# A helical minibinder against a DUF538 protein

The starting design is a 66-residue minibinder whose two helices rest against strands and loops of its target, a DUF538 domain-containing protein from flowering plants (Mesangiospermae).

Target: MSPIPFLSAILIFFTSATTSFASADDYNILSAYQVLQQYGFPQGLLPKGVTGYELNRDTGEFSAHWNGTCKFNLEGSYSLEYKSTISGIISKERLKNLKGVSVKVLFFWLNIVEVVRDGDELQFSVGIASANFPIDNFEESPQCGCGLNCNSNSVEVQ

Starting design: DLLAEMKAKVDRMAEEYKELEAEGAGSEEKKEEIYEKKKDLVQAKFDYPAEVRRERRRRKKGGQNQ

Here is the predicted structure of the unmutated complex.
């Protein structure tokens, strides 16, 4: 009879036990950014500063945490907001049921609910619409606040 | 020029949306019209940057064919 559950909940912090060796399986050492890469996603989907994450590899349920809300602007007049905890379901090249990530497009704040990798592009779905961006835009993780332009004063106008 | 046309379309649709929203959502039909316009505008805004990036990539790949 099965696996109840698991389990996922357990990842929240146990008190532990005896000795677990730090064998903690190798995947317990992986950063959230490296876990993204295992699923075919570039690390730049997550801003720098993740303080912890949980992942149930059987179901794909995950969450990731920052010390507070992470906001930054990207080229193309997009503003991003990651809440201090985001969650979703990850599988190879697909991230669905995302919660906690929003983008401002023109005058609208829209929730990003799904990300799918298609070759060298990522498709982001915001419910009413979707956008494709080259995966190369996501090689580096943005910093909260300044995004990717943390040492540039160039402003793209008009 | 496709890129210029796409940008002008987004700008025009944004202006049209602002005018429609300023009329107010006095009925369910008007609310639906505003929602559909928002959907179309957001999609148009997404389509333009994607095409700009694809065009830039094509030029790099072509070695800038003189």
């Amino acid at each position: 009879m099965s696996p109840i559950p698991f389990l996922s909940a357990i990842l929240i912090f146990f008190t532990s036990a005896t000795t677990s060796f730090a064998s903690a399986d190798d995947y317990n050492i992986l950063s959230a950014y490296q876990v993204l890469q295992q699923y075919g996603f570039p690390q730049g989907l997550l801003p720098k500063g993740v303080t912890g994450y949980e992942l149930n590899r059987d179901t794909g349920e995950f969450s990731a945490h920052w010390n507070g809300t992470c906001k930054f602007n990207l080229e193309g007049s997009y503003s991003l907001e990651y809440k201090s905890t985001i969650s979703g379901i990850i599988s190879k090249e697909r991230l669905k049921n995302l919660k906690g990530v929003s983008v401002k497009v023109l005058f609208f704040w829209l929730n990003i609910v799904e990300v799918v990798r298609d070759g060298d592009e990522l498709q982001f779905s915001v419910g009413i619409a979707s956008a494709n961006f080259p995966i190369d835009n996501f090689e580096e993780s943005p910093q909260c606040g300044c995004g990717l332009n943390c040492n540039s004063n160039s402003v793209e106008v008009q | 020029d496709l890129l210029a046309e796409m940008k002008a379309k987004v700008d025009r649709m944004a202006e049209e949306y602002k005018e429609l929203e300023a009329e107010g959502a006095g009925s369910e039909e008007k609310k639906e019209e505003i929602y559909e316009k928002k959907k179309d505008l957001v999609q148009a805004k997404f389509d333009y940057p994607a095409e700009v990036r694809r065009e830039r990539r094509r030029r790099k790949k072509g070695g800038q064919n003189q």

The first helix meets target Phe107 and Phe108. The second runs along a largely hydrophobic surface, from target Ile128 past Val105 and Tyr78 to Phe133.

All structures and binding effects here are computed, not measured. Each step changes several binder residues in the best design so far and is compared with it. Substitutions carry forward only where stated.

## Step 1

Problem: What follows from Ala14 to Leu, Gln43 to Met, Ala50 to Gly and Arg53 to Met?

Solution: The variant is predicted to bind worse. It cannot be placed reliably, so its contacts are unknown. Glycine may loosen the helix, and methionine cannot replace Gln43's hydrogen bond to the target's Ser130 backbone.

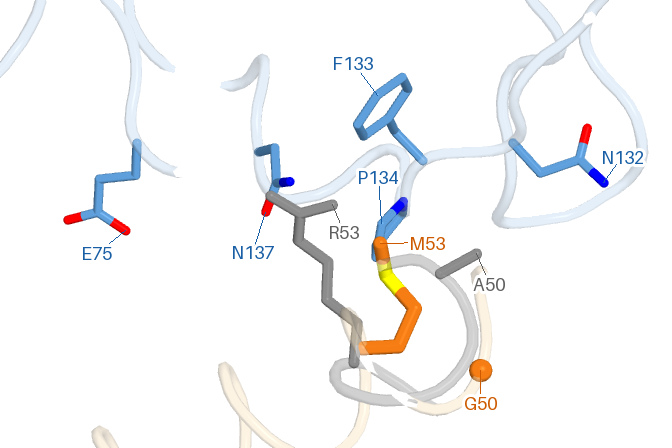
Arg53 to Met and Ala50 to Gly, overlaid on the earlier pose near target Phe133 and Pro134, with old side chains gray, new ones orange and target residues blue. In every panel, a dashed line is a polar contact in that particular model; a bond that most other predictions lack is treated as absent in the text.

## Step 2

Problem: What about Lys18 to Trp, Leu41 to Met, Ala50 to Leu and Arg57 to Val?

Solution: A weaker binder is expected, with no dependable pose. Leu41's original fit against target Leu106 and Phe108 may be disturbed.

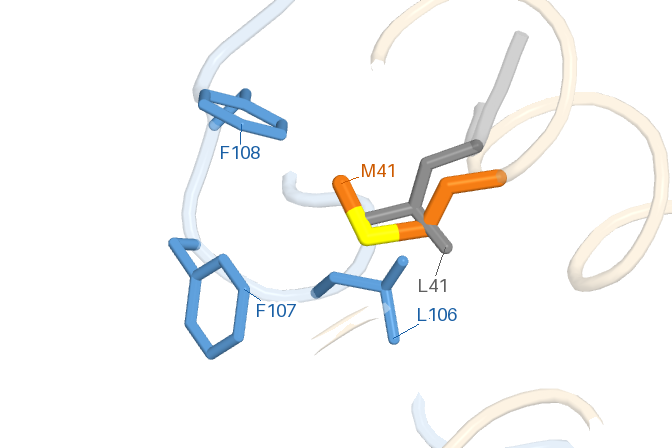
Leu41 to Met beside target Leu106 and Phe108.

## Step 3

Problem: How do Phe46 to Leu, Pro49 to Asp, Arg56 to Lys and Gly62 to Arg fare?

Solution: This design is predicted to bind far better, and all four carry forward. Leu46 keeps target Tyr78, Val105 and Ala131 from phenylalanine's wider footprint. Asp49 hydrogen-bonds to target Tyr78, which proline only grazes, and Lys56 gains a salt bridge to target Glu75. Arg62 makes no lasting contact. Removing proline may also steady the helix, but no substitution can be credited alone.

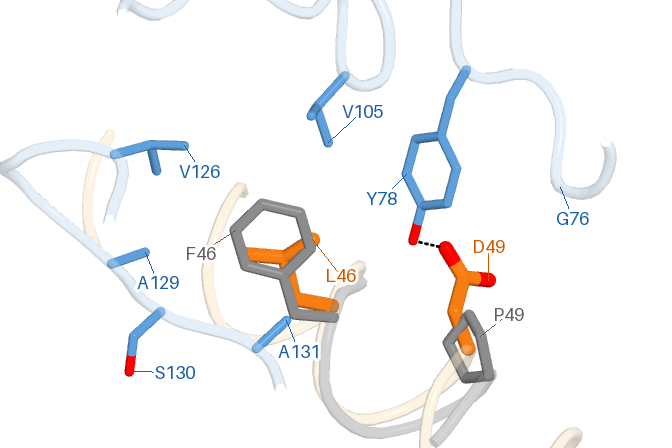
Phe46 to Leu and Pro49 to Asp near target Tyr78, Val105 and Ala131.

## Step 4

Problem: What do Tyr17 to Val, Lys39 to Trp, Lys45 to Met and Arg53 to Tyr do?

Solution: Predicted binding is far worse. Trp39 and Tyr53 reach more of the target, but the pose shifts. Val17 loses target Phe108, and Met45 lacks lysine's hydrogen bond to the target's Gly76 backbone.

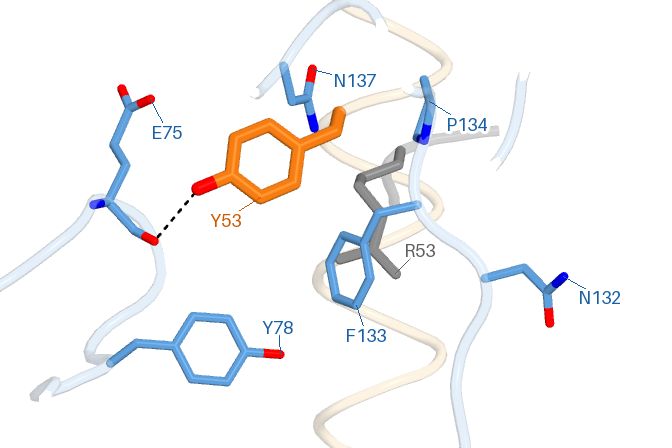
Arg53 to Tyr near target Glu75, Phe133 and Pro134.

## Step 5

Problem: What comes of Ala14 to Leu, Leu41 to Thr, Leu46 to Ser and Lys56 to Ile?

Solution: Expect a far weaker binder. No reliable pose emerges, plausibly because small polar residues replace two packing leucines and isoleucine cannot pair with target Glu75.

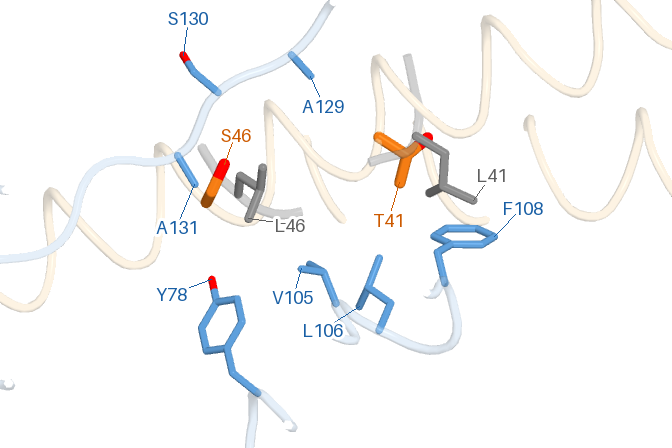
Leu46 to Ser and Leu41 to Thr near target Val105 and Phe108.

## Step 6

Problem: How about Ala14 to Val, Tyr17 to Ile, Lys39 to Asp and Leu46 to Tyr?

Solution: The variant is predicted to bind far worse. Tyr46 leaves leucine's site for target Asn132 and Phe133, the binder shifts, and Ile17 loses target Phe108. Tyrosine's hydroxyl may suit that site poorly.

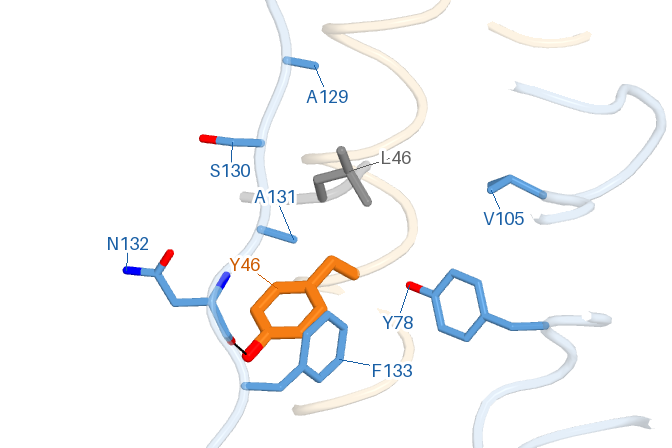
Leu46 to Tyr near target Val105, Asn132 and Phe133.

## Step 7

Problem: What follows from Lys38 to Met, Leu46 to Val, Asp49 to Val and Arg53 to Leu?

Solution: This is expected to be a weaker binder. Met38 loses target Ile128, and the shorter Val46 misses target Tyr78. Nonpolar Val49 and Leu53 give up hydrogen bonds to target Tyr78 and Asn132.

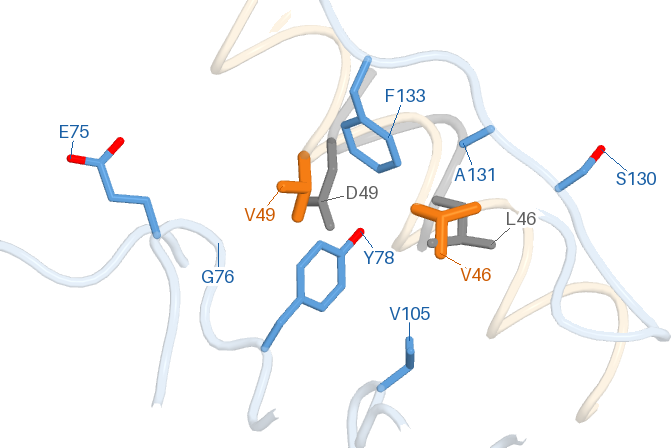
Leu46 to Val and Asp49 to Val around target Tyr78.

## Step 8

Problem: What do Met13 to Leu, Tyr35 to Phe, Glu55 to Gln and Arg58 to Ala do?

Solution: Predicted binding is about the same, and none is kept. Either ring at binder position 35 rests on target Ile128, suggesting the hydroxyl is dispensable. The other positions make no lasting contact.

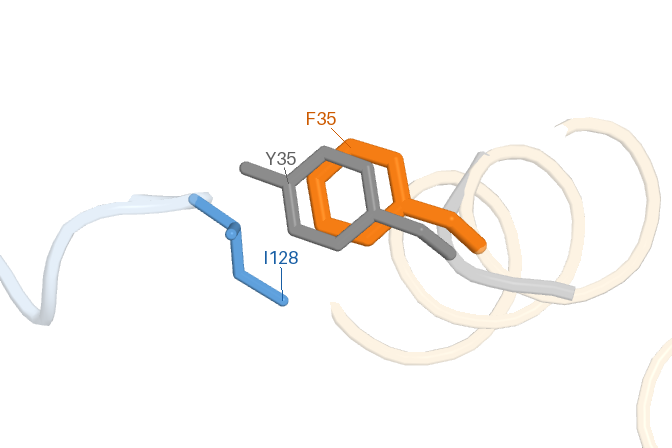
Tyr35 to Phe beside target Ile128.

## Step 9

Problem: How do Tyr35 to Met, Lys38 to Tyr, Leu46 to Tyr and Arg57 to Glu fare?

Solution: A far weaker binder is expected. Tyr46 again abandons leucine's site. Despite a new hydrogen bond from Tyr38, binder positions 35 and 38 largely release target Ile128, and Glu57 loses target Pro134.

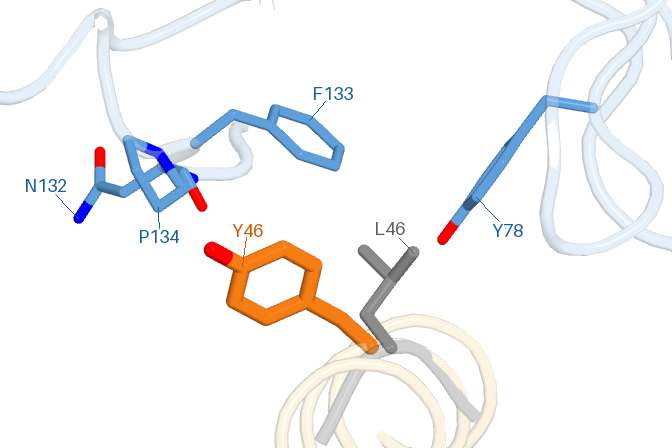
Leu46 to Tyr near target Asn132 and Phe133, with the old binder overlaid on the new pose.

## Step 10

Problem: What about Lys39 to Met, Val42 to Glu, Lys45 to Gln and Leu46 to Thr?

Solution: The design is predicted to bind far worse, and its placement is uncertain. Val42 normally nestles among target Phe108, Leu110 and Ile128, where burying a charge is probably costly.

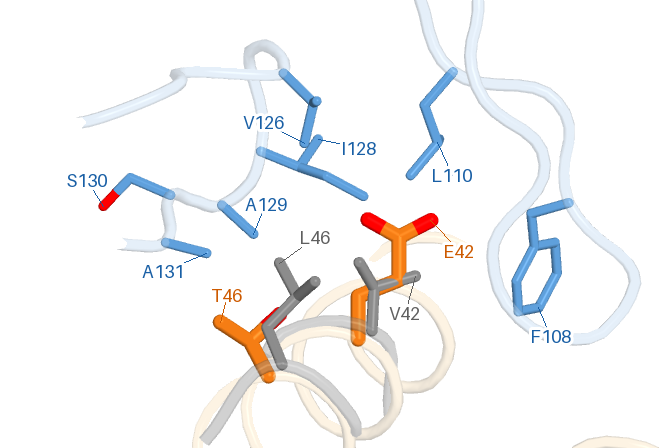
Leu46 to Thr and Val42 to Glu, overlaid on the earlier pose near target Leu110 and Ala131.

## Step 11

Problem: What comes of Asp1 to Asn, Tyr17 to Leu, Lys18 to Phe and Lys38 to Leu?

Solution: Binding is predicted to be far worse, with no trustworthy pose to explain why. The original Tyr17, Lys18 and Lys38 together cover target Phe107, Phe108 and Ile128; greater hydrophobicity apparently does not ensure a fit.

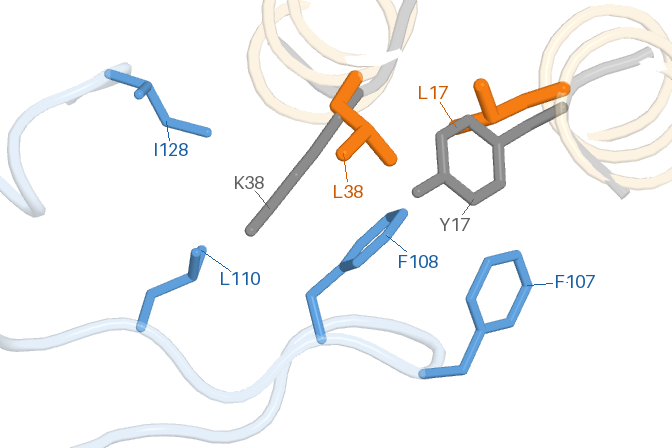
Lys38 to Leu and Tyr17 to Leu, overlaid on the earlier pose near target Phe107 and Phe108.

## Step 12

Problem: How about Ala14 to Lys, Val42 to Ile, Lys45 to Ile and Asp49 to Glu?

Solution: Expect a much weaker binder. Ile42 keeps valine's partners, but Ile45 loses the hydrogen bond to target Gly76. Glu49 bonds to target Ser77 instead of Tyr78, and Lys14 trades target Phe107 for Leu106.

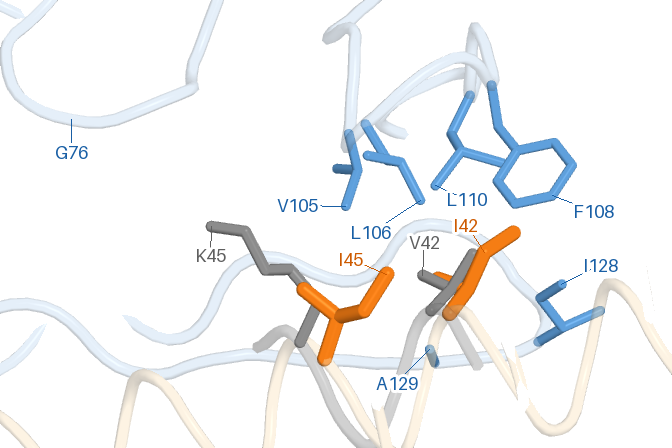
Val42 to Ile and Lys45 to Ile near target Gly76 and Phe108.

## Step 13

Problem: What do Gln43 to Leu, Lys45 to Phe, Arg53 to Leu and Arg57 to Trp do?

Solution: The result is predicted to bind far worse. The first three still pack, but cannot supply the former hydrogen bonds to the target backbone at Ser130, Gly76 and Asn132. Trp57 loses target Pro134.

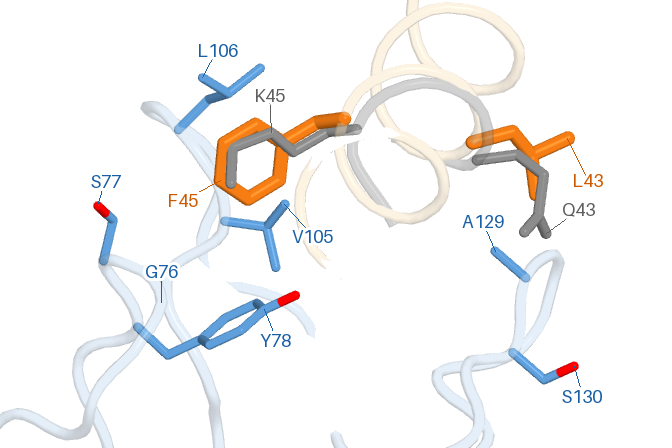
Lys45 to Phe and Gln43 to Leu near target Gly76 and Ser130.

## Step 14

Problem: What follows from Asp1 to Ser, Leu3 to Ala, Ala44 to Ser and Asp49 to Ser?

Solution: A stronger binder is expected, and all four carry forward. Ser49 preserves the hydrogen bond to target Tyr78 and, along with Ala50, now meets target Phe133. Leu46 adds target Ala129 and Ser130. Small, neutral serine may let the helix settle closer, though the other three substitutions could contribute without contacting the target.

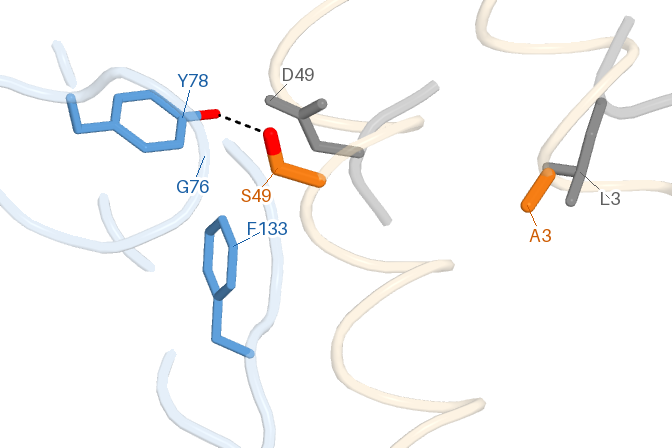
Asp49 to Ser and Leu3 to Ala, with target Tyr78 and Phe133.

## Step 15

Problem: How do Tyr35 to Leu, Val42 to Leu, Lys45 to Trp and Arg53 to His fare?

Solution: Predicted binding is far worse. Leu35 loses target Ile128, while Trp45 and His53 drop hydrogen bonds to target Gly76 and Glu75. Leu46 also loses target Tyr78 and Val105, perhaps displaced by its bulkier neighbors.

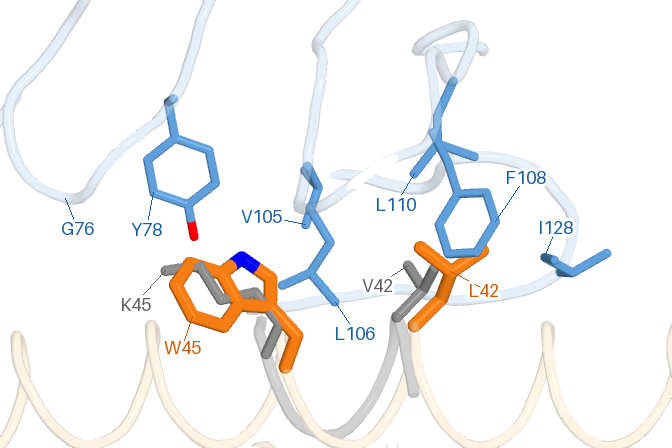
Val42 to Leu and Lys45 to Trp near target Val105 and Leu106.

## Step 16

Problem: What comes of Lys45 to Tyr, Leu46 to Tyr, Asp47 to His and Lys56 to Arg?

Solution: This is expected to be a far weaker binder. Tyr45 bonds to target Ser77 instead of Gly76, Tyr46 loses most of leucine's packing, and His47 makes no lasting contact. Arg56, though still positive, loses the salt bridge to target Glu75.

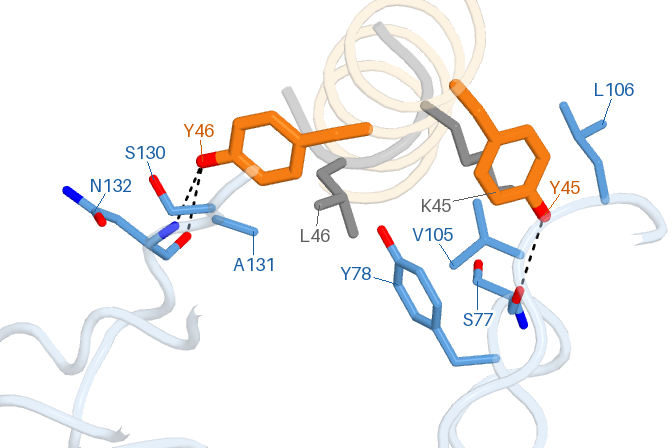
Leu46 to Tyr and Lys45 to Tyr near target Ser77, Tyr78 and Asn132.

## What the target wants

The best design comes from step 14, includes the substitutions of step 3, and is predicted to bind far better than the start.

Final design: SLAAEMKAKVDRMAEEYKELEAEGAGSEEKKEEIYEKKKDLVQSKLDYSAEVRREKRRRKKRGQNQ

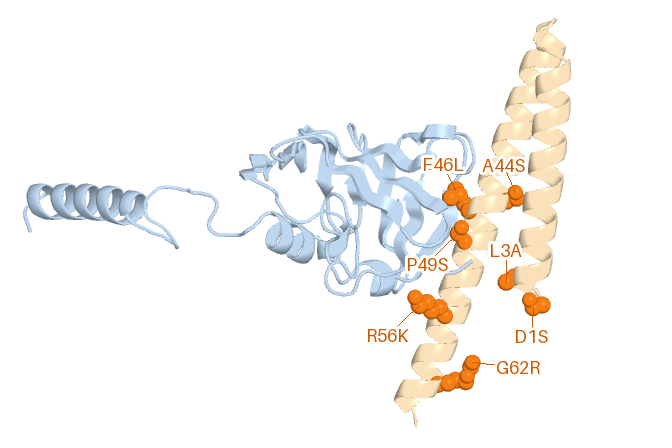
The final complex, with the target pale blue, the binder pale orange and side chains that differ from the start as orange spheres.

The predictions favor moderately sized hydrophobic side chains at the binder's center: Leu41, Val42 and Leu46. Beside them, rings at 17 and 35 and the long chains of Lys18, Lys38 and Lys39 cover target Phe107, Phe108 and Ile128.

They also favor polar anchors on the binder: Gln43, Lys45 and Arg53 for the target backbone, and a small hydrogen-bonding residue at 49 for target Tyr78. Binder Arg54, Lys56 and Arg57 pair with target Glu121, Glu75 and Asp120, respectively.

Because substitutions come in groups, the warnings are inferences. The predictions disfavor tyrosine or small residues at binder position 46, a negative charge at 42, and trading the polar anchors for hydrophobic bulk.